# Side-chain changes in a minibinder against a DUF6036 protein

The target is a bacterial DUF6036 domain-containing protein.

Target sequence: MVDAADVPRILSDAARLLGAGELFVFGSAALAMRLPVGPRTRDVDVWCLPAERGDLITALMGEVSWYQDKHDAYVEVWGPETFAAPEDWQNRAWRLTNEDTPAVTLVVPHPHDVLVSKLERWEPQDREHAKAILASAPLTVARLDALLSQAPYRTGRIVDAARVRRFEVHAAELRAALA

Starting binder sequence: MTLEEAVAHFRKLLRVSRGVSPEWGLHYAVVVLSDLVEAEDWEAYDAILRVAQEFGYDADEILALVEKRERRRHQ

Predicted complex (target, then binder):
Amino acid sequence: MVDAADVPRILSDAARLLGAGELFVFGSAALAMRLPVGPRTRDVDVWCLPAERGDLITALMGEVSWYQDKHDAYVEVWGPETFAAPEDWQNRAWRLTNEDTPAVTLVVPHPHDVLVSKLERWEPQDREHAKAILASAPLTVARLDALLSQAPYRTGRIVDAARVRRFEVHAAELRAALA
Amino acid sequence: MTLEEAVAHFRKLLRVSRGVSPEWGLHYAVVVLSDLVEAEDWEAYDAILRVAQEFGYDADEILALVEKRERRRHQ
Repeated sequence: MVDAADVPRILSDAARLLGAGELFVFGSAALAMRLPVGPRTRDVDVWCLPAERGDLITALMGEVSWYQDKHDAYVEVWGPETFAAPEDWQNRAWRLTNEDTPAVTLVVPHPHDVLVSKLERWEPQDREHAKAILASAPLTVARLDALLSQAPYRTGRIVDAARVRRFEVHAAELRAALA
Repeated sequence: MTLEEAVAHFRKLLRVSRGVSPEWGLHYAVVVLSDLVEAEDWEAYDAILRVAQEFGYDADEILALVEKRERRRHQ
């Protein structure tokens, strides 16, 4: 596992392999970028455009790579559908550029959008992340409702009944805790 | 994918990874060659090893790292 302070360097390395385009970050790595005291993490979850460059990132920085051996962390490349955030999440995201990779934009979601993306699973670690998010970026019930209205479970992009039910149960729990 | 396409693809991505540093290029070659060992595709293996050598990488170093990676894979 690595400290949150190491995450920017890992993303910089992935950006150098990407060369040009967009590198999207999610999960605990996004929180490591966004929160004052970010979580430690084992894996840095991303996707990229162009998508085919993800194979190079996986080969050099993925699980069971020489990079993992050296740095005790790895990059996991996903499809964009894995990040189950509100549909308009990019309107709130940071878009960052590093001097070393001026042709690569790092896209880091707002903590509230990361929070929504964790609601389906909602395991103890997700709940701890939620507490850290809310301590740093308080959320009203009205704002939560607005975010939830755009979640893929409610817009129809995710229709699997078991997944929708887990999301709805956990969203209701969070809403009650905020009220 | 044809042999010619695989070689061209490898050359392109070796150039990218070596552009980060020689060490990144070395390990990219090791990953690709290790996968070709698993596939038992010795024609592609030989062709790709030759491309790595054109970029200045030492075949003995590559082979040692491929052997190390294969041992881990089969533990």

Nothing here is measured in a laboratory: every structure and every effect is a computed prediction.

## Helices 1 and 2

In the first trial, the paired changes S17A and E23D decrease the binder's predicted affinity for the target. In the starting design, binder Glu23 on helix 2 rests against target Trp66 and forms a salt bridge with target Lys70, while binder Ser17 on helix 1 only grazes target Leu60. The variant cannot be placed reliably on the target, so its contacts are unknown. Aspartate keeps the charge but is one carbon shorter and may reach the lysine less well, although S17A could also contribute. The starting design remains the baseline, the best design so far, on which each trial builds.

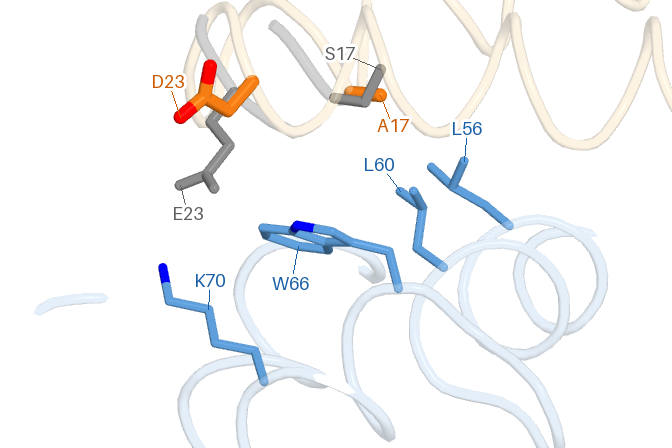
E23D and S17A near target Leu56, Leu60, Trp66 and Lys70, with old side chains in gray, new ones in orange and target residues in blue. Each close-up shows one of several predicted models, with close polar atoms joined by dashes; a bond that most other predictions lack is treated as absent in the text.

With H9E, the binder is predicted to bind the target much more tightly. Position 9 lies on binder helix 1, and neither histidine nor glutamate makes a persistent contact with the target there. The gain belongs to this single change, which adds a negative charge, but direct contacts do not explain it. H9E enters the baseline.

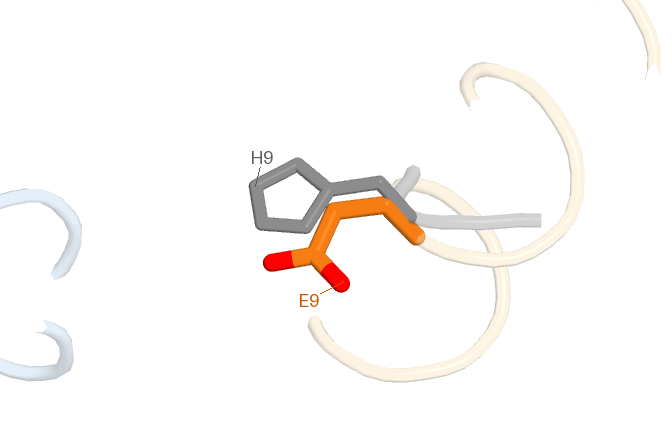
H9E, with no target residue close enough to be drawn.

The E23V and W24L variant is predicted to bind far worse and is dropped. In the baseline, binder Trp24 on helix 2 nestles among target Asp13, Leu17, Leu60, Met61, Trp66 and Tyr67, a largely hydrophobic pocket. No dependable bound structure emerges for the variant. Leucine probably fills less of the pocket than the broad indole ring, and valine at binder position 23 cannot form the salt bridge to target Lys70. Either change, or both, could account for the loss.

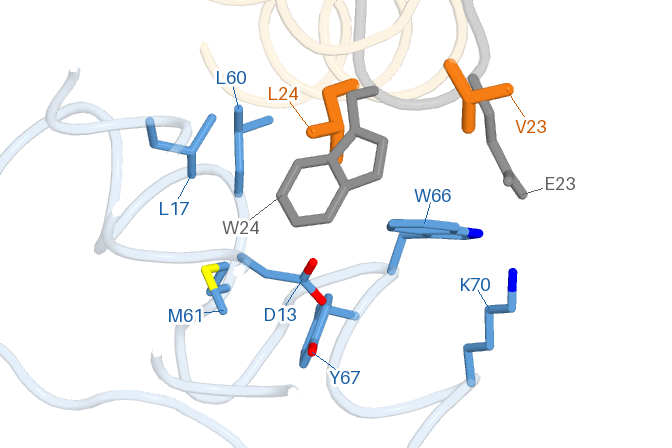
W24L and E23V with target Asp13, Leu17, Leu60, Met61, Trp66, Tyr67 and Lys70.

The computed outcome of V16A, H27S and V31I is a large loss of binding. In the baseline, binder Val16 on helix 1 contacts target Leu17 and Leu56, while binder His27 and Val31 on helix 2 meet target Trp66 and Ala59, respectively. The variant's position on the target is uncertain. Alanine and serine offer less packing surface, and isoleucine may crowd target Ala59, but the trial does not separate these possibilities. The baseline stands.

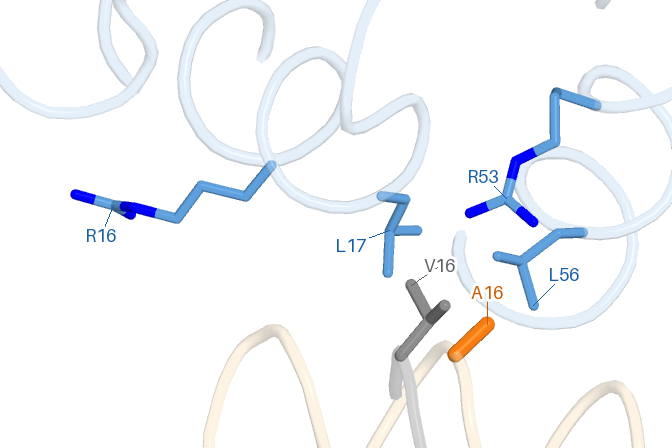
V16A beside target Arg16, Leu17, Arg53 and Leu56.

## Helix 4 and the target's leucine patch

The variant carrying A8R and R69K, assessed against the target, shows a gain in predicted affinity. Binder position 8 on helix 1 has no lasting target contact before or after the change. On helix 4, binder Arg69 hydrogen-bonds to the backbone of target Val64 in the starting design but only brushes that residue in the baseline, as does the new lysine. The contacts thus leave the gain unexplained, and neither change can be credited alone. Both join H9E in the baseline.

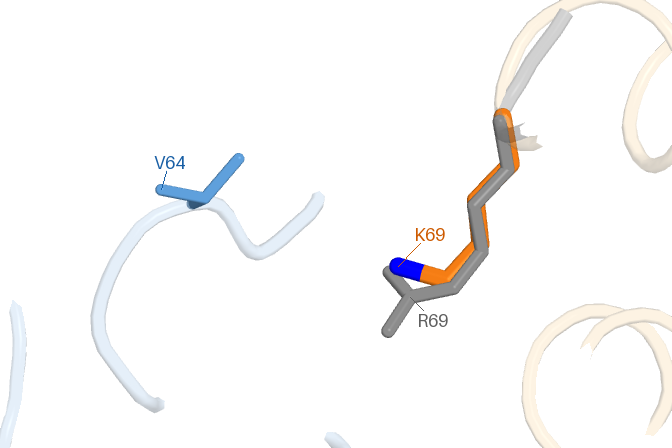
R69K beside target Val64.

Y28K and K69V together are predicted to make the design a much looser binder than the baseline. Binder Tyr28 on helix 2 lies across target Leu56 and Leu60, whereas binder Lys69 has only a marginal contact with target Val64. Modelling gives no trustworthy arrangement for the variant. Putting a charged lysine in place of an aromatic ring on this leucine patch is a plausible cause, since burying a charge there would cost hydration, but a contribution from K69V remains possible. Neither change is kept.

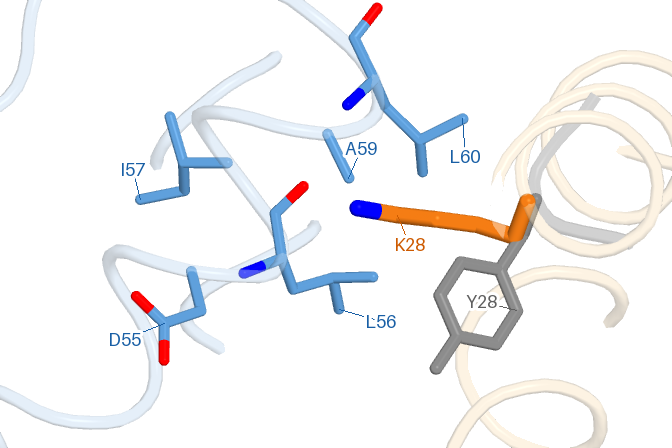
Y28K, with the variant laid onto the earlier design's pose, near target Asp55, Leu56, Ile57, Ala59 and Leu60.

Within the binder, the V16W, K69L and R72M changes sharply decrease modelled affinity for the target. Where binder Val16 packs with target Leu17 and Leu56, the tryptophan hydrogen-bonds to the backbone of target Leu17 and leans on target Gly19 and Arg53. Binder Leu13 also loses its contact with target Leu56.

On helix 4, binder Leu69 skims target Val64 just as the lysine does. Binder Arg72 contacts target Val64 and forms a salt bridge with target Asp69; the methionine merely rests against that aspartate, and binder Lys68 takes over the bridge. The new contacts apparently do not compensate for those lost, and the baseline is retained.

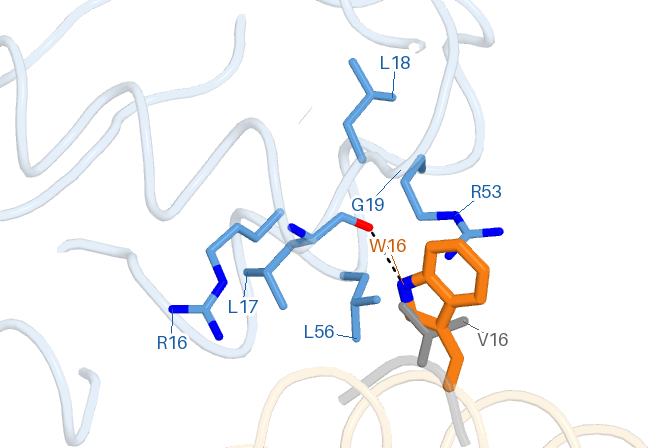
V16W with target Arg16, Leu17, Leu18, Gly19, Arg53 and Leu56.

With Y28S and V31L, the binder is expected to bind the target much less tightly. Both changes fall on helix 2, where binder Tyr28 covers target Leu56 and Leu60 and binder Val31 meets target Ala59. The new complex is too uncertain for contacts to be assigned. Serine, like lysine before it, may be a poor substitute for an aromatic face against the leucines, and the longer side chain at binder position 31 may fit badly. The pair is discarded.

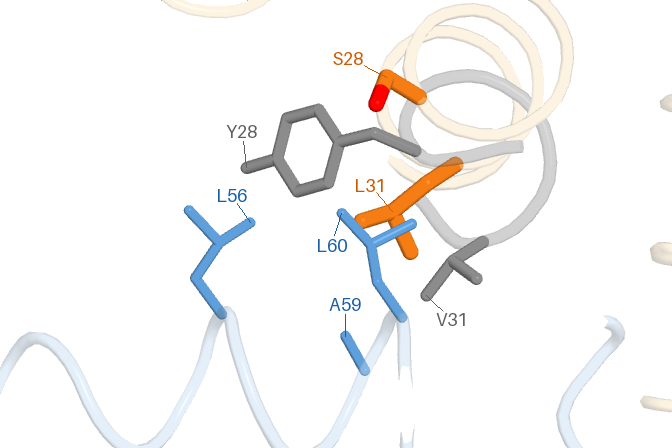
V31L and Y28S with target Leu56, Ala59 and Leu60.

## Helix 1 and the salt bridges

The A6L variant gives no clear gain or loss in predicted binding. Neither alanine nor leucine at this position on binder helix 1 engages the target consistently, which fits the neutral result: the added hydrophobic surface has no partner across the interface. The baseline keeps Ala6.

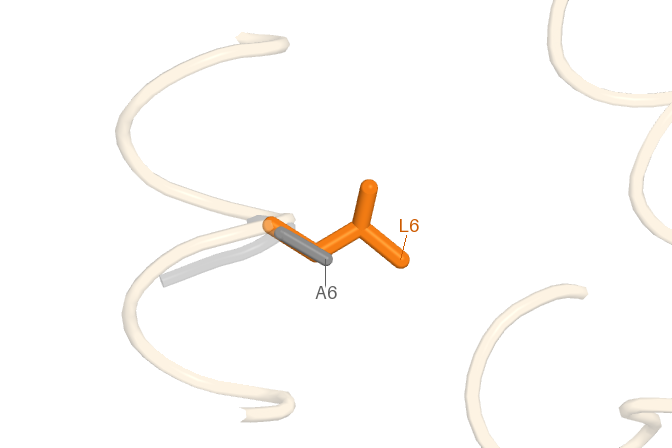
A6L, with no target residue near enough to be shown.

The outcome of S17A, E23I and R72G is a large loss of predicted binding. Binder Ala17 keeps the serine's faint contact with target Leu60 but not that with target Leu56. Binder Ile23 still sits against target Trp66 but cannot pair with target Lys70, and binder Gly72 gives up the contacts with target Val64 and Asp69. Elsewhere, binder Tyr28 gains a contact with target Ala59, while binder Val16 loses one with target Leu17. The removal of both salt bridges is a likely explanation, though glycine may also destabilize helix 4. The baseline is unchanged.

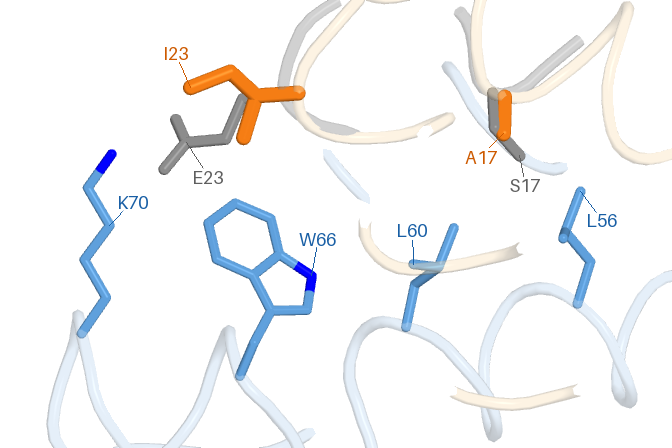
E23I and S17A with target Leu56, Leu60, Trp66 and Lys70.

Evaluated against the target, the variant with V16G, E23Q and R72A shows a steep loss in computed affinity. It has no well-defined placement, so only the baseline contacts can guide interpretation. Glycine removes the binder side chain that meets target Leu17 and Leu56. Glutamine resembles binder Glu23 in size but lacks the charge that complements target Lys70, and alanine cannot replace binder Arg72 opposite target Asp69. Any of these could matter, and none of the changes is carried forward.

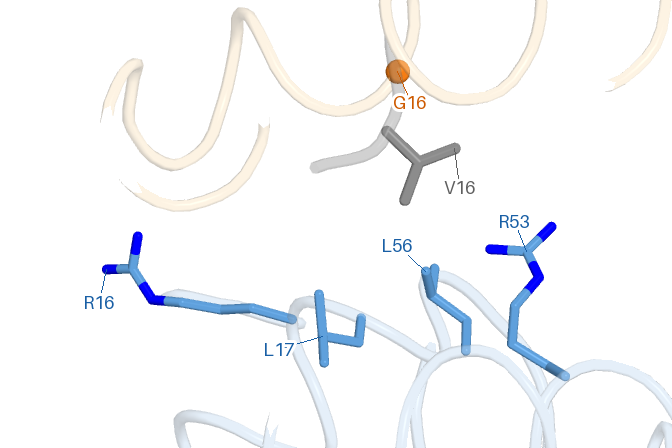
V16G, with the variant superimposed on the earlier design's pose, near target Arg16, Leu17, Arg53 and Leu56.

Relative to the baseline, L13I, V16A and S17T are expected to make a far looser binder. All three lie on helix 1. Binder Ile13 preserves the leucine's contact with target Leu56, and binder Thr17 packs against that same residue, which the serine scarcely reaches. Binder Ala16, however, loses the valine's hold on target Leu17 and Leu56. This points to V16A as a contributor, although the two new beta-branched residues could also suit the helix less well. The baseline stays in place.

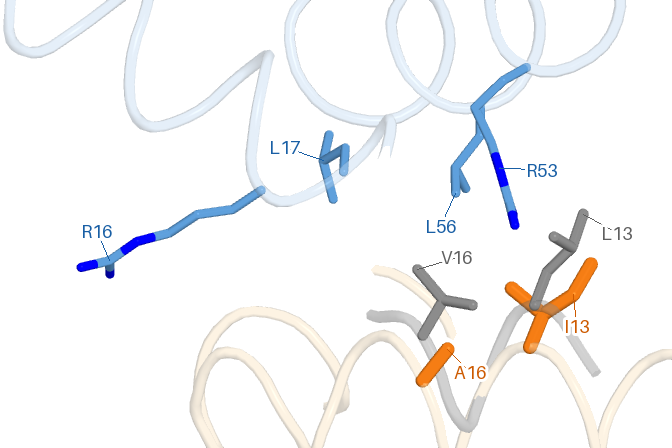
V16A and L13I with target Arg16, Leu17, Arg53 and Leu56.

## The aromatic contacts, helix 1 and the loops

Within the binder, the S17D and H27Y changes greatly reduce predicted affinity. In the baseline, binder Ser17 lightly touches target Leu56 and Leu60, and binder His27 lies against target Trp66. The prediction does not settle on a binding mode for the variant. Aspartate would bring a charge close to the nonpolar leucines, and tyrosine may be too long for the space the histidine occupies. The two effects cannot be distinguished, and both changes are set aside.

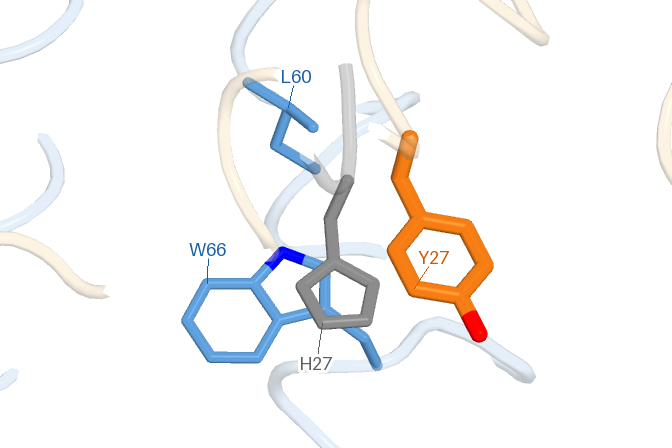
H27Y beside target Leu60 and Trp66.

With E40G, the binder appears in the prediction to bind the target about as tightly as before. Position 40 lies in a binder loop and has no stable target contact as either glutamate or glycine, so its side chain seems dispensable for the interface. The change is not adopted.

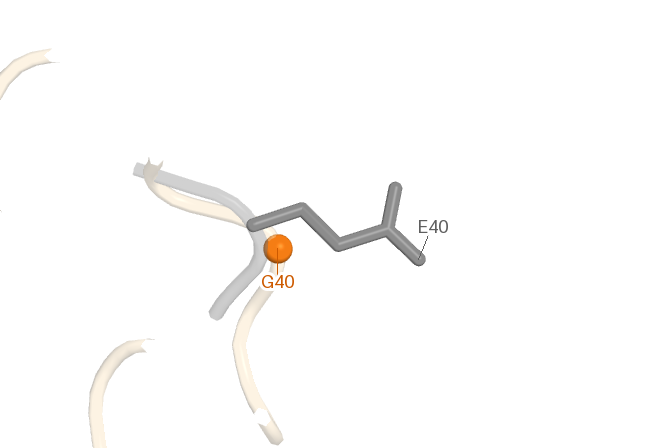
E40G, with no target residue within drawing range.

The L13V, W24M and R72Y variant binds far worse in the prediction and is dropped. Binder Val13 still meets target Leu56. Binder Met24 retains the tryptophan's hydrophobic partners but loses target Asp13, and binder Tyr72 keeps neither of the arginine's contacts with target Val64 and Asp69.

The surrounding contacts also shift. Binder Val20 gains packing with target Asp13 and Leu17, and binder Glu23 with target Lys70, while binder Val16 parts from target Leu17 and Leu56, and binder Val31 from target Ala59. A flexible methionine may anchor the binder less well than a rigid indole, but the missing salt bridge at binder position 72 could be equally important.

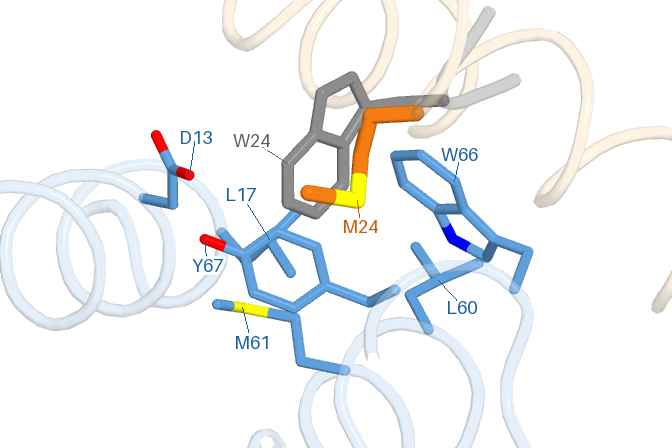
W24M among target Asp13, Leu17, Leu60, Met61, Trp66 and Tyr67.

The modelled outcome of A6L, V16I and S21G is a gain in binding. Binder position 6 and loop position 21 make no sustained target contact in either design. Binder Ile16 has only glancing contacts with target Leu17, Arg53 and Leu56, where the valine packs against both leucines, so the contacts do not account for the improvement. Since A6L alone is neutral, the gain probably involves V16I, S21G or an interaction among the changes. All three enter the baseline.

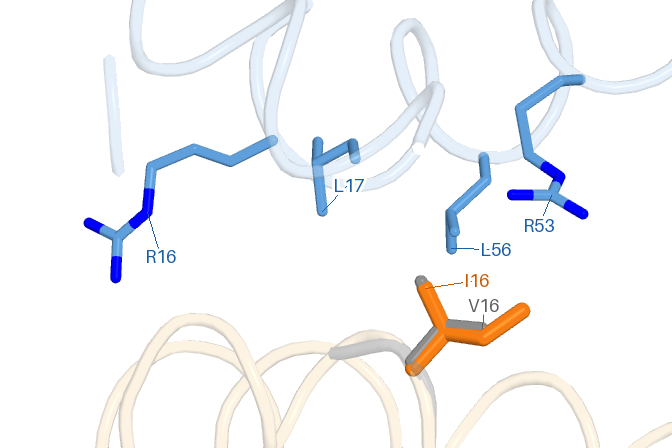
V16I beside target Arg16, Leu17, Arg53 and Leu56.

The variant with S17E, V20G and Y28I, assessed against the target, shows a large loss in predicted affinity. In the baseline, binder Val20 on helix 1 packs with target Arg16 and Leu17 and makes a backbone hydrogen bond to that arginine. Binder Tyr28 covers target Leu56 and Leu60, with binder Ser17 at their edge. No reliable complex is obtained for the variant. Glycine removes the valine's packing surface, isoleucine lacks the tyrosine's ring, and glutamate puts a charge near the leucines, so each may contribute. The baseline is kept.

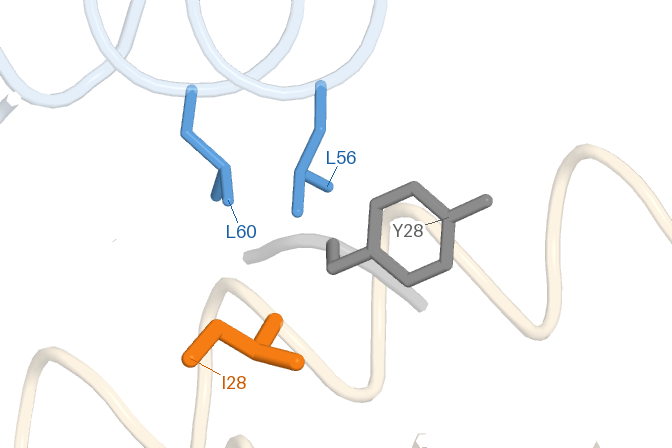
Y28I against target Leu56 and Leu60.

## The whole interface

The best design overall carries A6L, A8R, H9E, V16I, S21G and R69K. It is predicted to bind far better than the starting design, and its interface is modelled with confidence.

Final binder sequence: MTLEELVREFRKLLRISRGVGPEWGLHYAVVVLSDLVEAEDWEAYDAILRVAQEFGYDADEILALVEKKERRRHQ

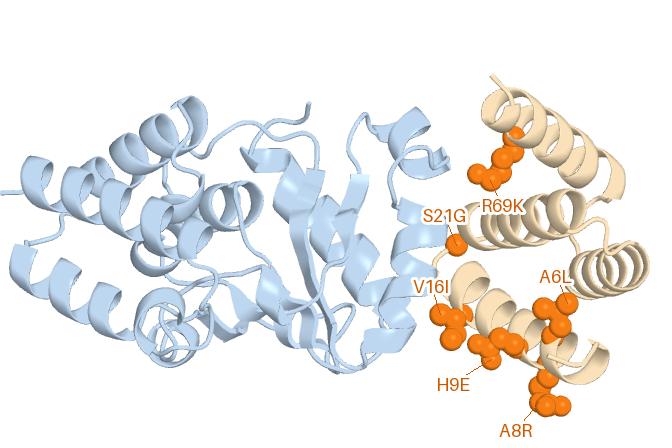
The whole final complex, with the target in pale blue, the binder in pale orange and the side chains that differ from the start as orange spheres.

The predictions favor a hydrophobic center flanked by complementary charges. On binder helix 2, this means a large aromatic Trp24 in the pocket that includes target Met61, Trp66 and Tyr67, an aromatic Tyr28 over target Leu56 and Leu60, the compact ring of His27 against target Trp66, and a small aliphatic Val31 at target Ala59. Binder helix 1 adds aliphatic Leu13 against target Leu56 and Val20 against target Arg16 and Leu17, with a medium-sized branched residue preferred at position 16. An acidic binder Glu23 pairs with target Lys70, and a basic binder Arg72 with target Asp69. These preferences are inferred from combined changes, since none of these positions is varied alone.

The predicted gains come from positions with little or no target contact in the improved designs, most clearly binder Glu9. The predictions therefore favor varying the periphery while preserving the central contacts. They weigh against replacing the binder's interface aromatics, placing charges beside the target's leucine patch, making binder position 16 very small or very bulky, and giving up the salt bridges of binder Glu23 and Arg72.